The starting design was a nanobody of 122 residues, modelled lying across a helical patch and a neighbouring strand of a NIPSNAP domain-containing protein.

Target sequence: MKVIMRTTVKIVPGKMAEYMEVDKKGEAIAIRAGGSPWKRYGCLSGDSSHTLVYDTEFDSLAAMEAFLEKMFADPERQQLIAKSDACIVSHENELLMPMPMH

Starting nanobody: QVQLQESGGGLVQAGGSLRLSCAASGRGFSIYGMGWFRQAPGKEREFVAAVYMSTGSAYNADSVKGRFTISRDNAKNTVSLQMNSLKPEDTAVYYCAARVFLIGRSSWRIYWGQGTQVTVSS

Structure prediction before any mutation:
């Protein structure tokens, strides 16, 4: 069963440029861990200036867990965490499954 | 809410040893990983070691490999860092970090301890 992980990130005002540099490095690490390029969305409404949304698809919960452990195992990813955390007000995740309609 | 309690810092001579400990407490969460970062004056926070809580797999920065050993007590949400063969360049504030899934909010967070000072004299 496919799983979609939706991540909503709220960025500290004034830190968007710094965050985007960290984000590029984080994506490179994710790709070498077997992930796809990130699908990123800005927000058109609400507190839109400082909010990014990401969708990541996995073939299963097991595939997602394996990917997350590979990210955790990467020393460059670990080093990057402290820098990214300094740019972020909040970080929320939702786990979704497709609902096929016929 | 996650609360992190650190202990074990102090002053030690070069070549000596220290053991740091960190315990996570609170409700409504699941911990995926725990670890240690450090920050010397005027430097960025640096990764030291981490453990993936479900498997116990440990990962170390190259600068401490062979000298520092991270271990976990899965049942108590506790991580320890055994630091051997300490050098003056290991002098820093050491921060416990926890990667946490907040049950009921469908989100994850990284939580940081208050830090504990390690000073290695020559």
């Amino acid at each position: 069963m496919k799983v979609i992980m939706r991540t909503t990130v709220k960025i500290v005002p004034g830190k968007m440029a710094e965050y985007m540099e960290v984000d590029k490095k984080g994506e490179a690490i994710a790709i070498r861990a077997g992930g796809s390029p990130w699908k990123r969305y800005g927000c058109l409404s609400g507190d839109s200036s400082h909010t990014l949304v990401y969708d990541t698809e996995f073939d299963s919960l097991a595939a997602m867990e394996a990917f997350l452990e590979k990210m955790f195992a990467d020393p460059e990813r670990q080093q990057l965490i402290a820098k990214s955390d300094a740019c972020i007000v909040s970080h929320e995740n939702e786990l979704l499954m497709p609902m096929p309609m016929h | 809410q996650v609360q992190l309690q650190e202990s074990g810092g102090g002053l030690v001579q070069a070549g000596g040893s220290l053991r740091l400990s960190c315990a996570a407490s609170g409700r409504g969460f699941s911990i995926y990983g725990m670890g240690w970062f450090r920050q010397a004056p005027g430097k960025e926070r640096e990764f030291v070691a981490a453990v993936y809580m479900s498997t116990g797999s440990a990962y170390n920065a190259d600068s401490v490999k062979g000298r520092f050993t991270i271990s976990r007590d899965n049942a108590k949400n506790t991580v320890s860092l055994q630091m051997n063969s300490l050098k003056p360049e290991d002098t820093a504030v050491y921060y416990c970090a926890a990667r946490v899934f907040l049950i009921g909010r469908s989100s994850w967070r990284i939580y940081w301890g208050q830090g504990t000072q390690v000073t290695v004299s020559s």

The structures here were predicted, and each edit was judged by comparing computed ratings of the interface, so nothing was measured. Numbering runs sequentially along each chain and follows no antibody scheme. M5 and the residues cited from 65 to 95 are the target's, and all others are the binder's.

The binder's framework lay against the target's helices, with F37, E44, R45, F47 and W112 covering the stretch from P75 to D85. In CDR2, A50, Y52 and Y59 gathered around the target's F72, and T55 hydrogen-bonded to E69. CDR3 reached the target's strand at H91, E92 and N93, while its R99 lay near R77 and its I110 against D85.

Round 1 made the edit R99E in CDR3, which was predicted to strengthen binding. The arginine had put a positive charge beside the target's R77, whereas the glutamate formed a salt bridge with it. Exchanging repulsion for attraction was the likely benefit, though the binder's Y32 also came into contact with L68 and F72. R99E was carried forward.

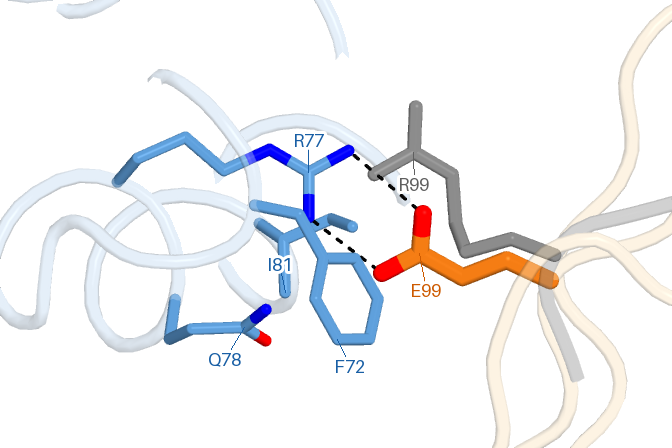
R99E is shown near the target's F72, R77, Q78 and I81, with the old side chain gray, the new one orange and target residues blue. Here and below, any dashes link polar atoms that lie close in one sampled model; the discussion ignores those that don't recur across predictions.

In round 2, Y52R in CDR2 scored far below the running best. The tyrosine had rested against the target's E69 and F72. The arginine variant could not be placed reliably, so there were no new contacts to explain the drop, and Y52 stayed.

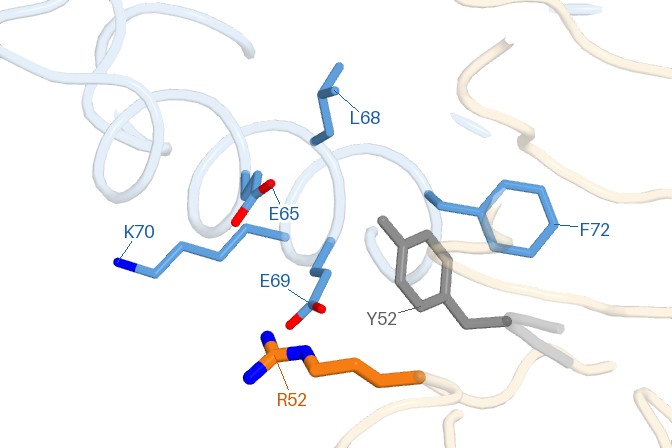
Y52R is shown with the target's E65, L68, E69, K70 and F72.

Round 3 tried Y59V, also in CDR2, and it scored above the running best. The tyrosine had hydrogen-bonded to the target's E69 and touched F72 and A73; the valine sat against A73 and P75. A compact hydrophobic group apparently suited this nonpolar spot well enough to outweigh the lost hydrogen bond. The edit was kept.

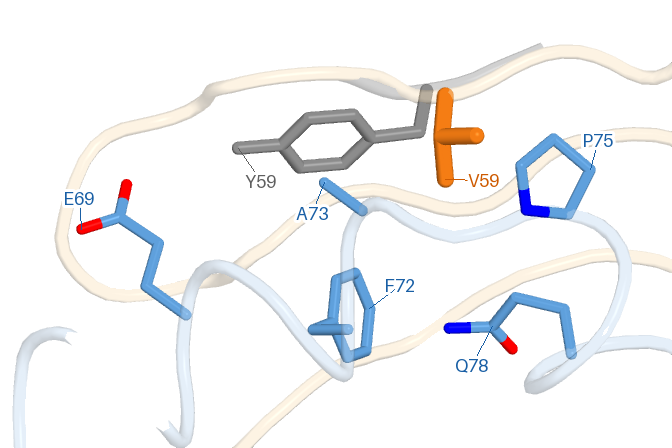
Y59V is shown with the target's E69, F72, A73, P75 and Q78.

S107D, the CDR3 edit of round 4, left predicted binding about level. Both side chains touched the target's E92, and the aspartate brought a like charge close to it. The contacts did not show why that cost so little. Serine remained.

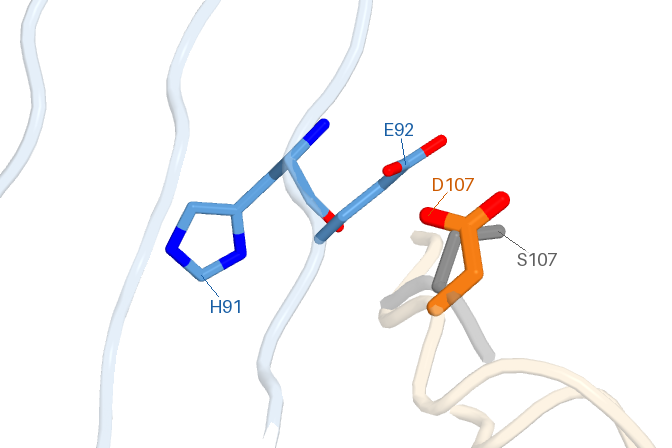
S107D is shown beside the target's H91 and E92.

Round 5 brought Y32H in CDR1, which roughly tied with the running best. The tyrosine had touched the target's L68 and F72 and hydrogen-bonded to the L68 backbone, while the histidine held no lasting contact. New contacts from the binder's Y52 to E65 and T55 to E69 may have compensated. The edit was not adopted.

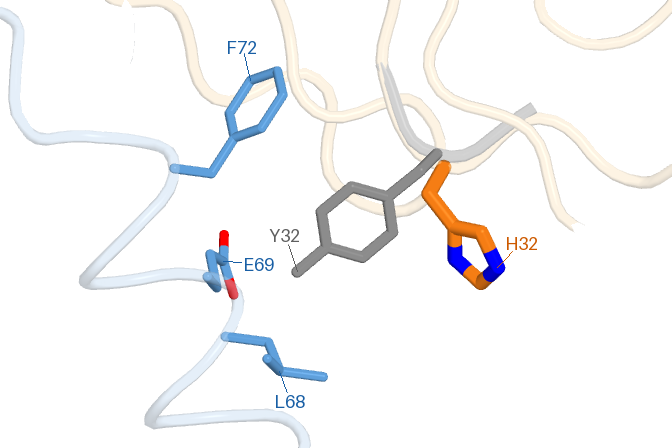
Y32H is shown with the target's L68, E69 and F72.

Round 6 returned to Y52R, and this time it was predicted to strengthen binding. Like the tyrosine, the arginine lay against the target's F72, but it also formed salt bridges with E65 and E69. A long, positively charged side chain suits an acidic helix face next to an aromatic ring. The only sequence difference from round 2 was valine at binder position 59, which suggested that R52 needed a small neighbour there. Y52R joined R99E and Y59V.

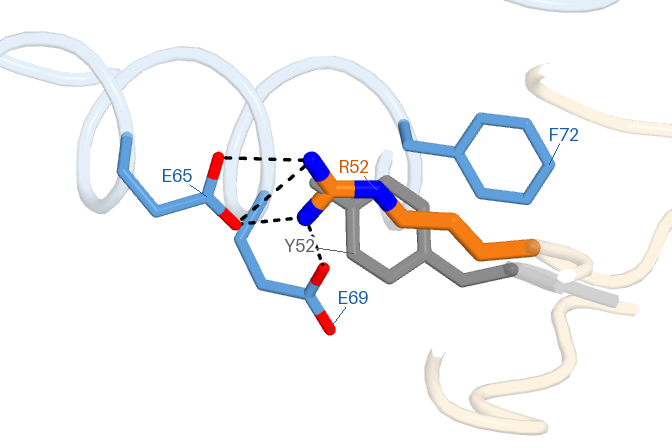
Y52R is shown with the target's E65, E69 and F72.

With V59H in round 7, the design fell far below the running best. The valine had by now nestled among the target's F72, A73, P75 and Q78, and the histidine variant gave no trustworthy placement. A larger, more polar ring may have fitted that niche badly. V59 was retained.

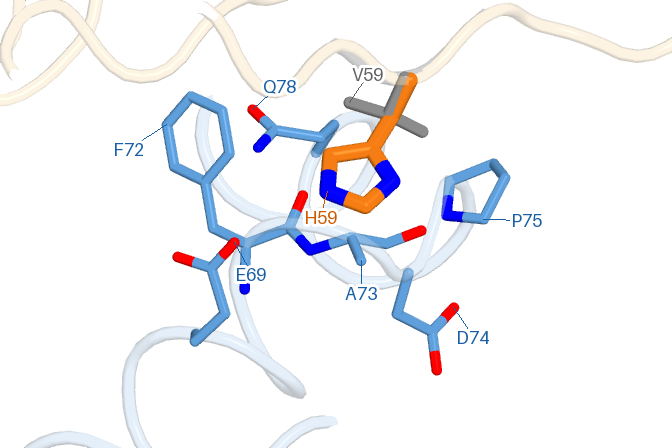
V59H, laid onto the earlier design's pose, is shown with the target's E69, F72, A73, D74, P75 and Q78.

Round 8 tested A50F in CDR2, which was predicted to weaken binding greatly. The alanine had touched the target's F72, and the phenylalanine reached Q78 as well. However, the binder's V59 lost contact with both, and S57 lost its hydrogen bond to E69. The ring probably crowded its neighbours out, and the edit was dropped.

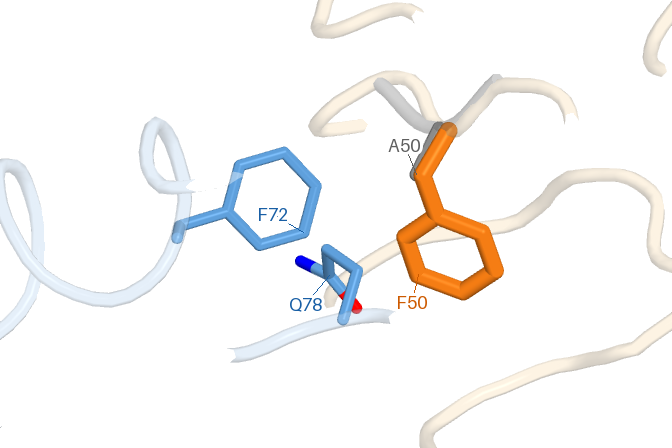
A50F is shown with the target's F72 and Q78.

In round 9, the CDR3 edit W108R scored above the running best. The tryptophan had lain against the target's H91 and N93, with a backbone hydrogen bond to H91. The arginine instead formed a salt bridge with D85. Nearby, the binder's F101 gained contact with M5 and N93, and the L102 backbone hydrogen-bonded to N93, although E44 lost its salt bridge to K83. Both the new charge pair and the reseated loop may have helped. W108R was carried forward.

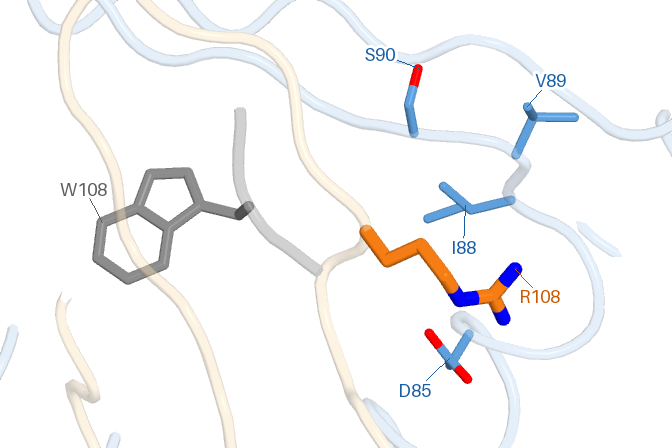
W108R is shown near the target's D85, I88, V89 and S90, with the old binder laid onto the new pose.

V59Y, in round 10, scored far below the running best. Restoring the original tyrosine removed the valine from its niche beside the target's F72 and P75, and the complex could no longer be modelled with confidence. This echoed round 2, which had also paired Y59 with R52. The tyrosine had been tolerated alongside Y52, so the combination seemed to be the trouble. Valine stayed.

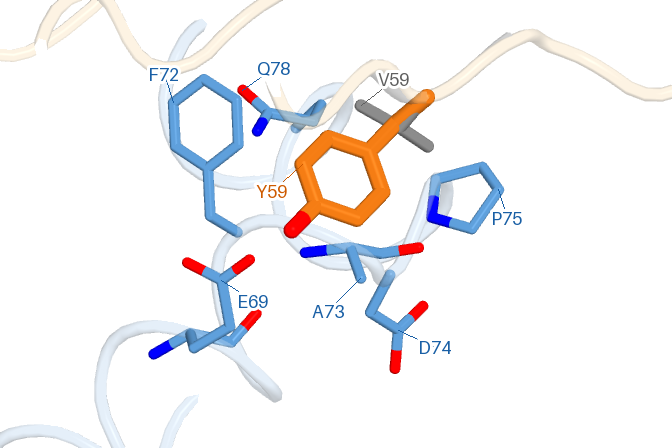
V59Y, laid onto the earlier design's pose, is shown with the target's E69, F72, A73, D74, P75 and Q78.

Round 11 made I110V in CDR3, and binding was predicted to weaken. The valine kept the isoleucine's contacts with the target's I81 and D85, including the backbone hydrogen bond. Elsewhere, the binder's F101 and I103 left N93, and S106 lost its hydrogen bond to S90. The slightly larger isoleucine may have helped to brace the loop, and it was retained.

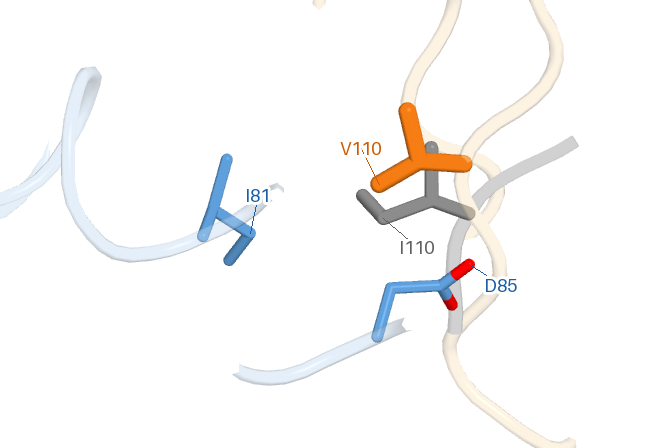
I110V is shown with the target's I81 and D85.

The edit in round 12 was Y32L in CDR1, predicted to weaken binding sharply. The tyrosine had touched the target's F72, whereas the leucine made no stable contact. The binder's F101 and L102 also lost their hold on the strands. Since histidine had lost F72 at little cost in an earlier background, that contact alone was a doubtful explanation; a ring here may support CDR3. Y32 remained.

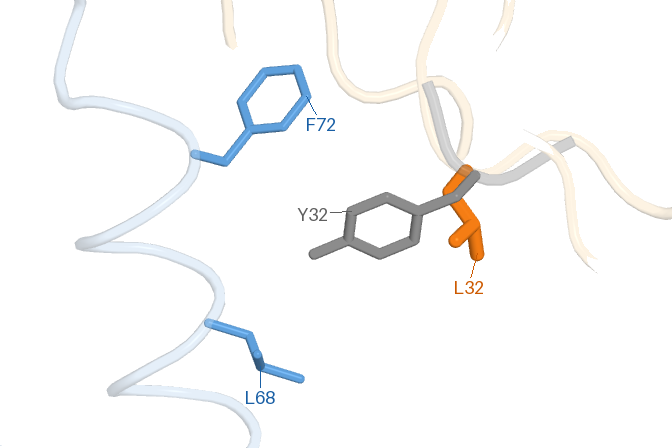
Y32L is shown with the target's L68 and F72.

Round 13 tried R52K in CDR2, which scored below the running best. The lysine kept the contact with the target's F72 and the salt bridge to E69, but not the one to E65. The binder's S57 and F101 lost contacts too. Arginine's broad charged tip probably spanned the two glutamates better than lysine's single amino group, and R52 stayed.

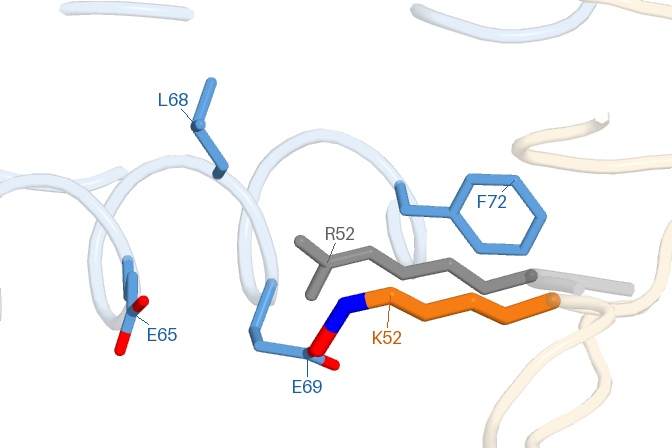
R52K is shown with the target's E65, L68, E69 and F72.

For I110R in round 14, a large loss of binding was predicted. The arginine preserved the isoleucine's contact with the target's I81 and added a salt bridge to D85, but it also approached the positive R77. The whole binder shifted, and its S57 and V59 lost contacts around E69 and F72. The salt bridge apparently could not offset that disturbance, and the edit was discarded.

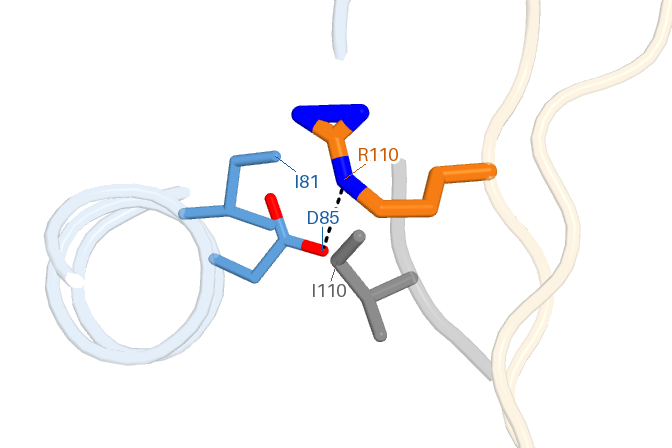
I110R is shown with the target's I81 and D85.

In round 15, R109H in CDR3 came in below the running best. The histidine kept the arginine's contact with the target's H91 and removed a like charge from near R77. Yet the binder's L102 and I103 lost their contacts with N93, perhaps at a greater cost than the repulsion had carried. R109 was kept.

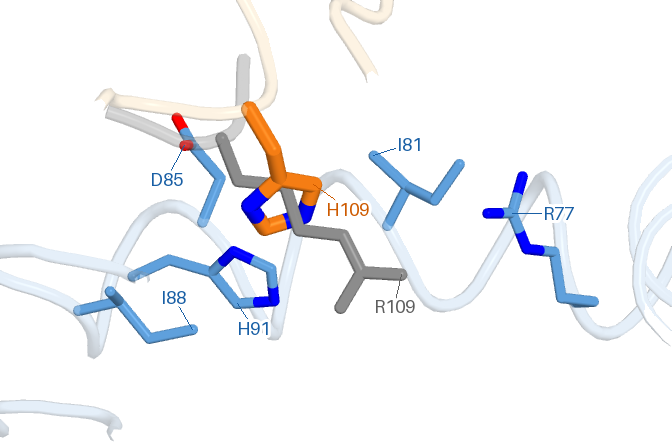
R109H is shown with the target's R77, I81, D85, I88 and H91.

Round 16 tested R108Y in CDR3, and it was predicted to weaken binding. The salt bridge to the target's D85 disappeared, and the tyrosine lay against H91 with a backbone hydrogen bond, much as the tryptophan had. The F101 and L102 contacts gained in round 9 vanished too. Both aromatic residues thus seemed to favor a poorer loop arrangement, so arginine stayed.

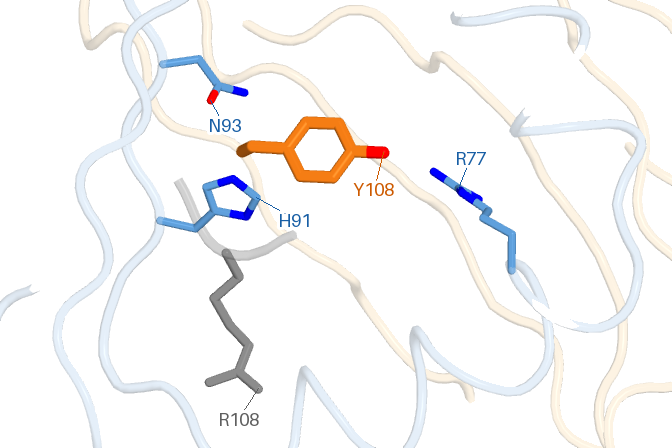
R108Y is shown near the target's R77, H91 and N93, with the old binder laid onto the new pose.

G33A, the CDR1 edit of round 17, scored far below the running best. The glycine had only grazed the target's F72. The alanine made fuller contact, but the binder's F101 and L102 came away from the strands. There may have been no room for a methyl group, or the backbone may have needed glycine's flexibility. The edit was not kept.

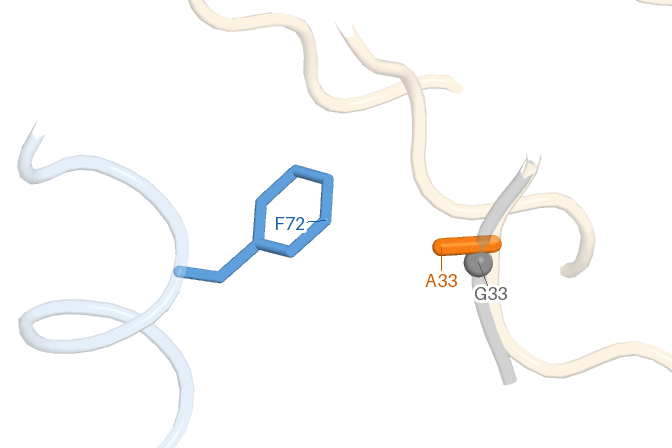
G33A is shown with the target's F72.

Round 18 made R105H in CDR3, for which weaker binding was predicted. The arginine had only brushed the target's H91 and E92, and the histidine made no persistent contact. Such a small direct change hardly explained the result, but F101 and L102 again lost their strand contacts, pointing to an effect on loop shape. R105 remained.

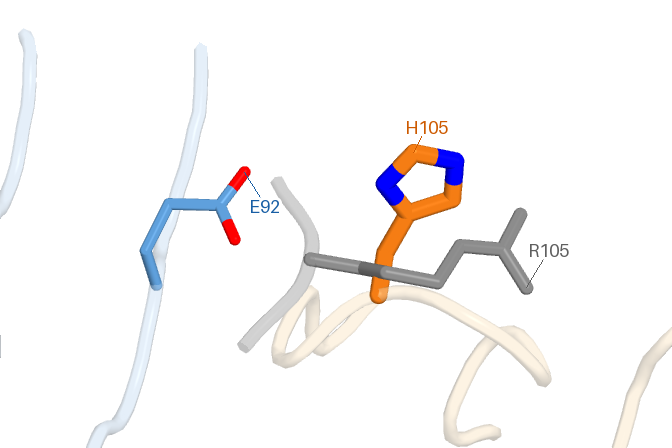
R105H is shown with the target's E92.

The best design overall was the one from round 9, carrying Y52R, Y59V, R99E and W108R. It scored far above the starting design, and its interface was predicted with confidence.

Final nanobody: QVQLQESGGGLVQAGGSLRLSCAASGRGFSIYGMGWFRQAPGKEREFVAAVRMSTGSAVNADSVKGRFTISRDNAKNTVSLQMNSLKPEDTAVYYCAAEVFLIGRSSRRIYWGQGTQVTVSS

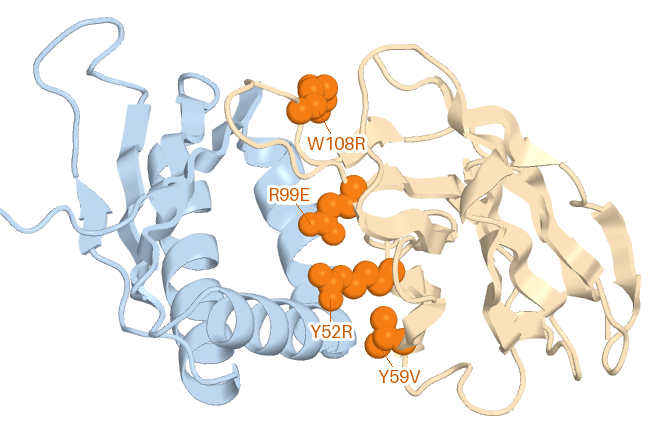
The final complex is shown with the target pale blue, the binder pale orange and the side chains that differ from the start as orange spheres.

For this target, the predictions favored matching the charges on its helices: glutamate at binder position 99 for R77, arginine at 108 for D85, and arginine, in preference to lysine, at 52 for E65 and E69. Around the target's F72 they favored a close fit, with tyrosine at 32, glycine at 33, alanine at 50 and valine at 59, the valine apparently making room for R52. Isoleucine suited position 110, against I81. The framework's F37, R45, F47 and W112, none of them edited, covered the stretch from P75 to D85, while CDR3 lay along the strands through F101, L102, I103 and backbone hydrogen bonds to H91 and N93.

The predictions argued against added bulk at 33 and 50, a ring at 59 alongside R52, leucine at 32, aromatics at 108, a smaller or positively charged residue at 110, and histidine in place of R105 or R109. Above all, they favored keeping CDR2 seated around F72 and CDR3 against N93, since a locally attractive contact often came with losses in one of those places.